# Editing a nanobody against a CRM domain-containing protein

The target is a CRM domain-containing protein from Methanomicrobiaceae.

Target sequence: MSRRELNKELNELKATVWIGKNGIGESTVEEIKRQIKDSGTIKIKWLRSTDVNPEDIADKTGSTLVQTRGRTMVLQKRKK

Starting nanobody, numbered sequentially along the chain: EVQLVESGGGLVQAGGSLRLSCVASGIPKISLLLAWYRQPPGNERDWVATILFDSTSYADSVKGRFTVSRDNAKNTLYLQMNSLEPEDTATYYCWDSIRGIWGQGTLVTVSS

Every structure here, and every verdict on whether binding rises, falls or holds, is computed rather than measured.

## Step 1

Q: Would the F53L variant be predicted to bind less well than the starting design?

A: No, better. In CDR2, F53 lies against target M1 and L6, while leucine meets S2 and L6. A smaller, flexible hydrophobic side chain may fit more comfortably beside the target's N-terminus. This variant becomes the template, the best design so far, on which further edits are made.

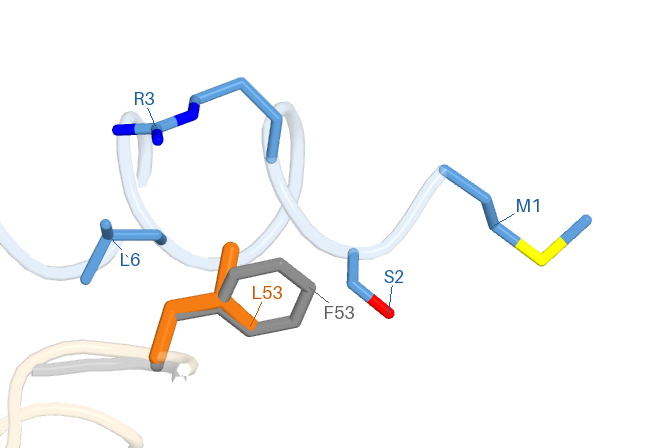
F53L near target M1, S2, R3 and L6, with the old side chain gray, the new one orange and target residues blue. Throughout, dashed lines are the polar contacts of just the one model drawn; a bond that most other predictions lack is treated as absent in the text.

## Step 2

Q: With T56S, S97F and I98K together, which way does predicted binding move?

A: Upward. In CDR3, S97 only grazes target L13, whereas F97 offers a broad surface to S39 and T41. K98 trades isoleucine's contact with target L13 for E12 and stays beside E9, placing positive charge by an acidic helix face. Binder position 56 remains peripheral, and framework Y37 gains a hydrogen bond to the target's D38 backbone. No single edit can take the credit, and all three enter the template.

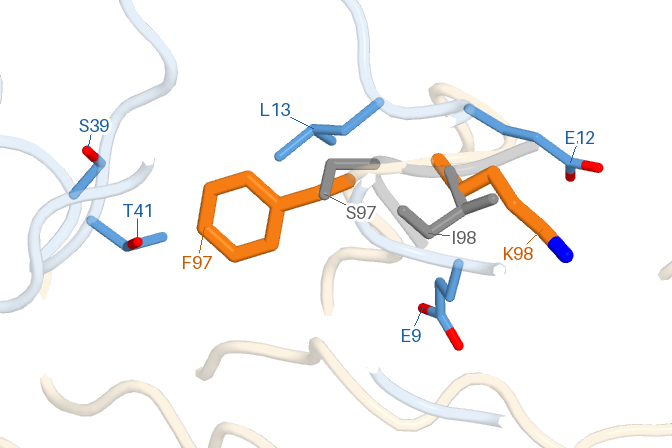
I98K and S97F with target E9, E12, L13, S39 and T41.

## Step 3

Q: What affinity change is expected from T50D, L53V and K98R?

A: A large decrease. The model cannot place this variant reliably, so any explanation is tentative. Binder T50 hydrogen-bonds to the target's S39 backbone, and aspartate may be a poor substitute for its neutral hydroxyl. The template stays.

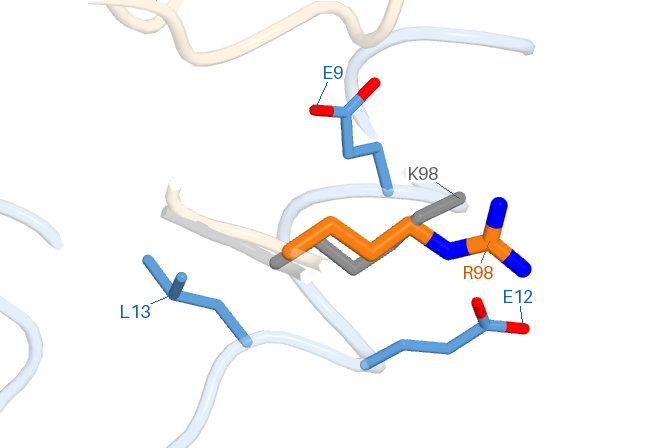
K98R laid onto the template's pose, near target E9, E12 and L13.

## Step 4

Q: Is K98I predicted to be favourable or unfavourable?

A: Neither; it looks neutral. Isoleucine keeps contact with target E9 and swaps E12 for L13. This position apparently accepts either a charged or a hydrophobic partner, so lysine is unlikely to explain step 2 alone. The template keeps K98.

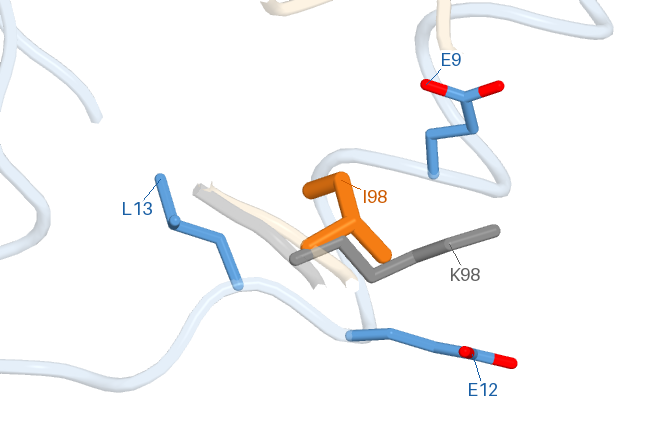
K98I with target E9, E12 and L13.

## Step 5

Q: Should I expect K29R to leave binding intact, or change it?

A: Leave it intact, by the prediction. In CDR1, lysine's salt bridge with target E5 gives way to arginine resting against M1, perhaps an even trade. The edit is not kept.

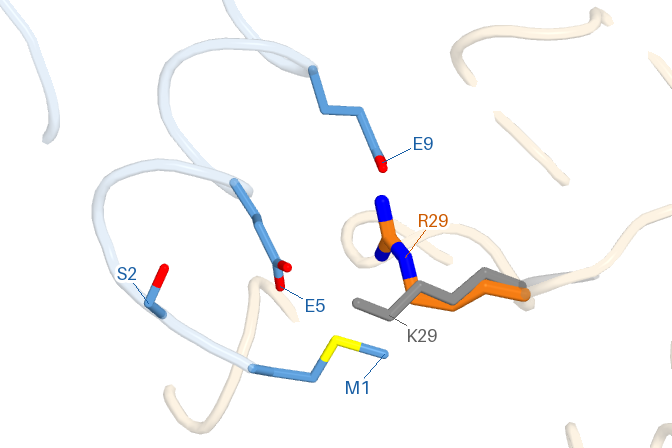
K29R with target M1, S2, E5 and E9.

## Step 6

Q: Would L52V with L53Y be predicted to bind less well than the template?

A: Yes, far less well. Binder L52 bridges target L6 on a helix and V66 on a strand; the shorter valine loses both and touches Q76. Y53 keeps L6 and adds M1, while binder L33 loses its hold on target E9 and T41. The missing hydrophobic bridge is a plausible cause, though tyrosine may contribute. Both edits are dropped.

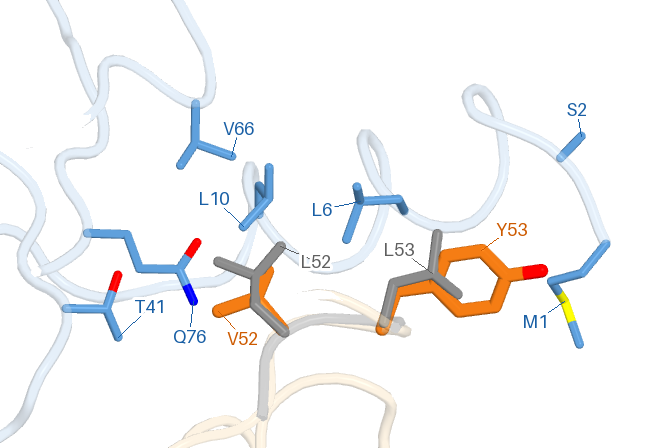
L52V and L53Y with target M1, S2, L6, L10, T41, V66 and Q76.

## Step 7

Q: For L33F, what is the direction of any predicted change in binding?

A: Sharply downward. In CDR1, the ring retains leucine's contacts with target L13 and T41 and adds packing against E9 and L10. However, binder Y37, W47 and T50 all lose hydrogen bonds to the backbone of target D38 or S39. The extra bulk probably shifts the nanobody off those anchors, so L33 stays.

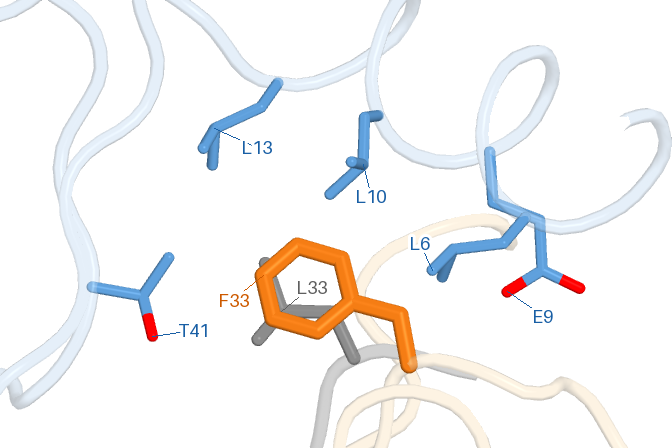
L33F with target L6, E9, L10, L13 and T41.

## Step 8

Q: What is the expected affinity change for L32M, S56D and S57N?

A: A large decrease. M32 extends leucine's packing on target E5 and L6 to M1 and E9, D56 forms a salt bridge with K79, and N57 reaches Q76 as well as K77. Binder S55 loses a backbone hydrogen bond to target Q76, and binder F97 leaves T41. These contacts do not clearly explain so large a drop. The template is unchanged.

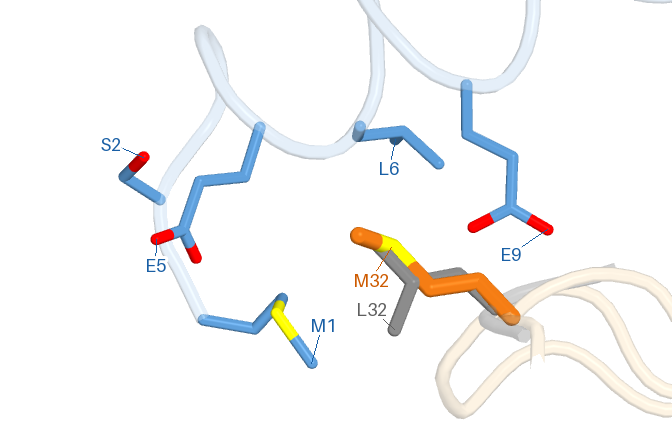
L32M with target M1, S2, E5, L6 and E9.

## Step 9

Q: Does the model rate S55G, S56N and S57D together as favourable or unfavourable?

A: Strongly unfavourable, with no trustworthy pose. Binder S55 hydrogen-bonds to target Q76; glycine removes its hydroxyl and may loosen CDR2. Added negative charge near target K77 and K79 does not rescue the combination, which is discarded.

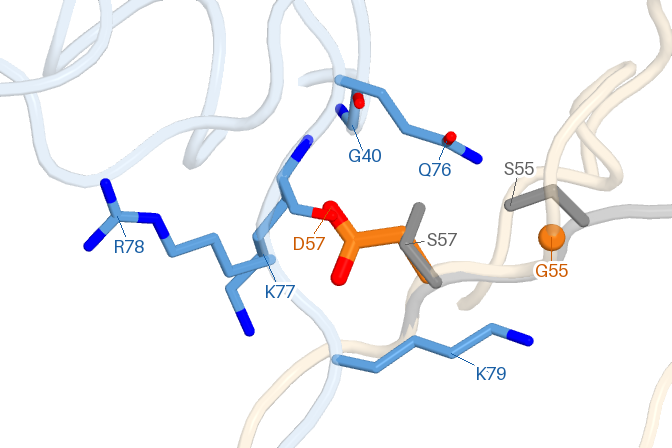
S57D and S55G laid onto the template's pose, near target G40, Q76, K77, R78 and K79.

## Step 10

Q: Should I expect L32R with L52V to preserve binding, or change it?

A: Change it, much for the worse in the prediction, and the binding arrangement becomes uncertain. Both original leucines cover target L6. Making one charged and shortening the other may strip that cover, despite the acidic E5 and E9 nearby. Both leucines remain.

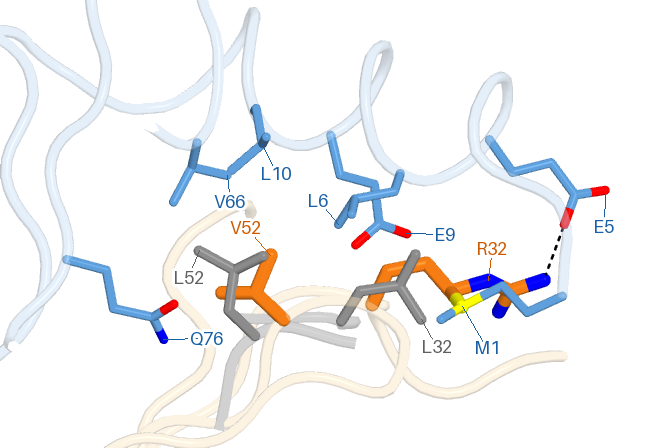
L32R and L52V with target M1, E5, L6, E9, L10, V66 and Q76.

## Step 11

Q: Would S57Q with F97L be predicted to bind less well than the template?

A: Yes, by a wide margin. Q57 keeps target K77 and adds a hydrogen bond to Q76, but L97 touches L13 instead of S39 and T41. Binder L33 slides from target L13 and T41 to E9 and L10, and binder Y37 loses its bond to D38. This rearrangement may outweigh the new bond. Neither edit is kept.

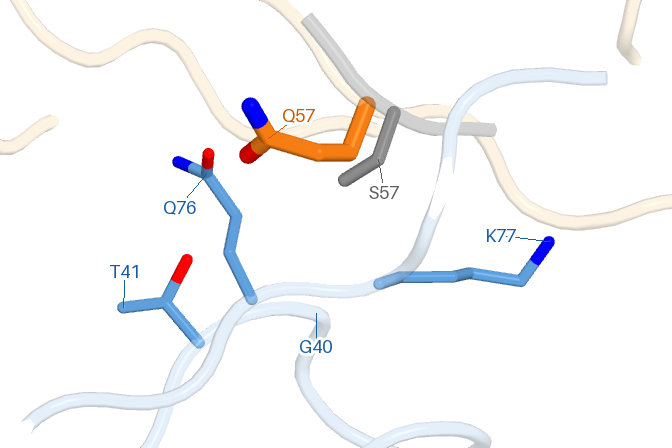
S57Q with target G40, T41, Q76 and K77.

## Step 12

Q: In which direction do T50S and L52R move predicted binding?

A: Steeply downward, leaving no dependable model of the complex. Serine retains a hydroxyl for the target's S39 backbone, so arginine is the likelier culprit: it brings a long, charged side chain to the hydrophobic patch of target L6 and V66. The template stands.

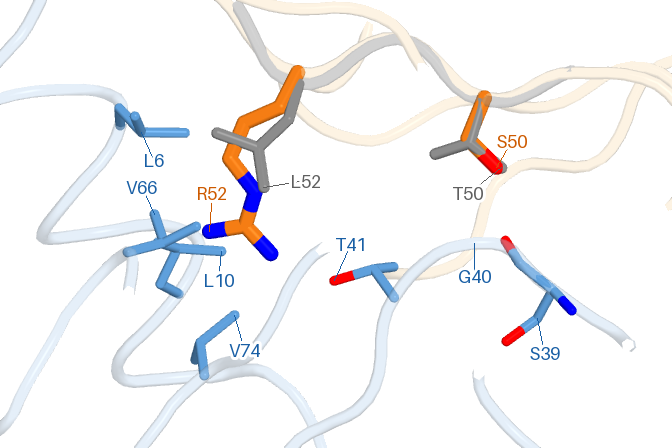
L52R and T50S laid onto the template's pose, near target L6, L10, S39, G40, T41, V66 and V74.

## Step 13

Q: What affinity change is expected for K29R with S57V?

A: An increase. Where S57 meets only target K77, valine also fits against G40 and Q76. R29 now both touches target M1 and holds the E5 salt bridge, while binder S55 exchanges its backbone bond to target Q76 for a hydrogen bond to K79. Since K29R alone looks neutral, valine probably drives the gain, though the two may cooperate. Both join the template.

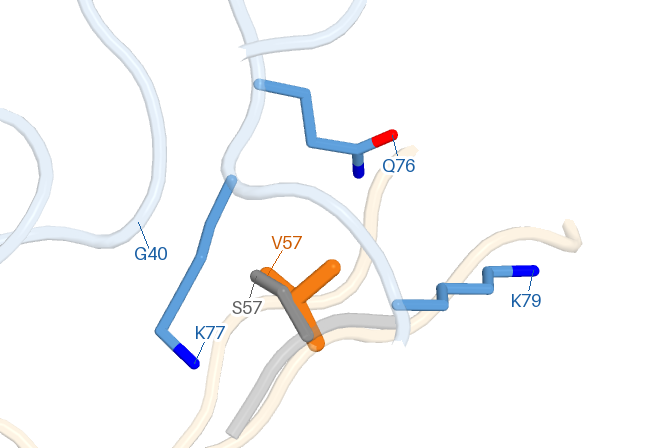
S57V with target G40, Q76, K77 and K79.

## Step 14

Q: Are L32P, L52N and K98R together predicted to be favourable or unfavourable?

A: Very unfavourable, and the pose is unresolved. Proline constrains the backbone where binder L32 hydrogen-bonds to target E9, and asparagine puts a polar group by target L6 and V66. Either could do harm, and arginine's part is unknown. None is carried forward.

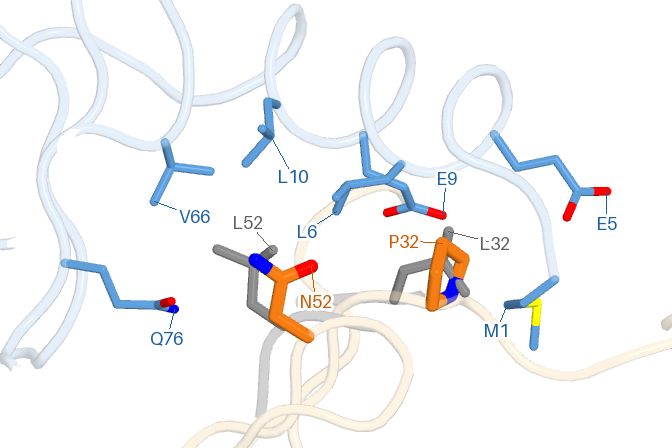
L32P and L52N with target M1, E5, L6, E9, L10, V66 and Q76.

## Step 15

Q: Should I expect L32H with K98Y to leave binding intact, or change it?

A: Change it; predicted binding is much worse. H32 adds a hydrogen bond to target E9, but binder positions 29, 32 and 53 all lose M1, and binder L33 loses its backbone bond to E9. Y98 stays beside target E9 and E12 without lysine's salt bridge to E12. Since isoleucine is tolerated at 98, lost charge alone seems an insufficient explanation. The template is retained.

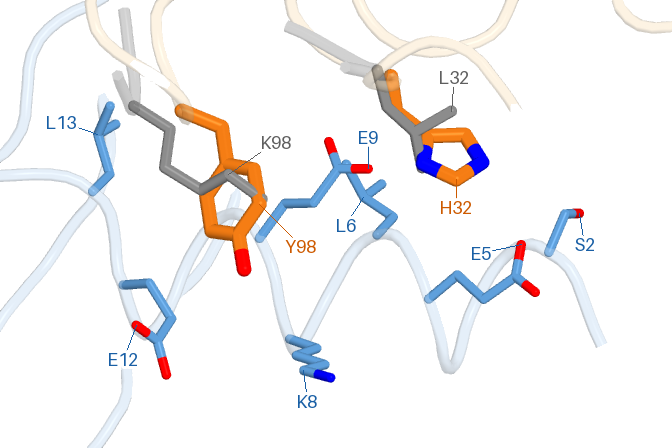
L32H and K98Y with target S2, E5, L6, K8, E9, E12 and L13.

## Step 16

Q: Would L34A, S56T and F97N together be predicted to bind less well than the template?

A: No, about as well. Binder position 34 makes no lasting contact, and 56 only brushes target K79. N97 gives up target S39 and T41 to hydrogen-bond with the K14 backbone. Binder L32 shifts from target M1, E5 and L6 toward L10, and binder D60 gains a salt bridge with K80. Gains and losses may cancel, and the edits are not adopted.

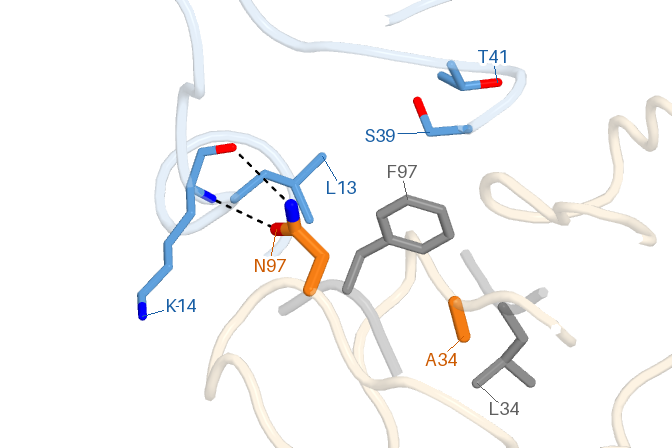
F97N and L34A with target L13, K14, S39 and T41.

## What this target wants

The best design is the step 13 template, carrying K29R, F53L, T56S, S57V, S97F and I98K. It has a confidently modelled interface and is predicted to bind far better than the start.

Final sequence: EVQLVESGGGLVQAGGSLRLSCVASGIPRISLLLAWYRQPPGNERDWVATILLDSSVYADSVKGRFTVSRDNAKNTLYLQMNSLEPEDTATYYCWDFKRGIWGQGTLVTVSS

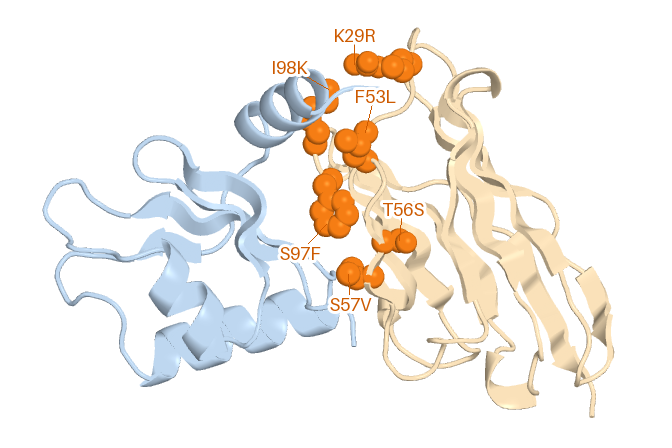
The final complex, with the target pale blue, the binder pale orange and side chains that differ from the start as orange spheres.

The predictions favour leucines at binder positions 32, 33, 52 and 53, covering target M1, L6, L13, T41 and V66. They favour keeping the hydrogen bonds from binder Y37, W47 and T50 to the target's D38 and S39 backbone, and from binder S55 and Y58 to target Q76 and K77. A compact hydrophobic valine appears to suit position 57.

At the edges, binder R29, K98 and D60 pair with target E5, E12 and K77, although positions 29, 97 and 98 each tolerate an alternative.

The predictions argue against an aromatic ring at 33 and prefer leucine to phenylalanine at 53. They also discourage shortening L52 or making 32 or 52 polar, though those edits appear only in combinations. New contacts seem to offer little when they displace the backbone hydrogen bonds that seat the nanobody.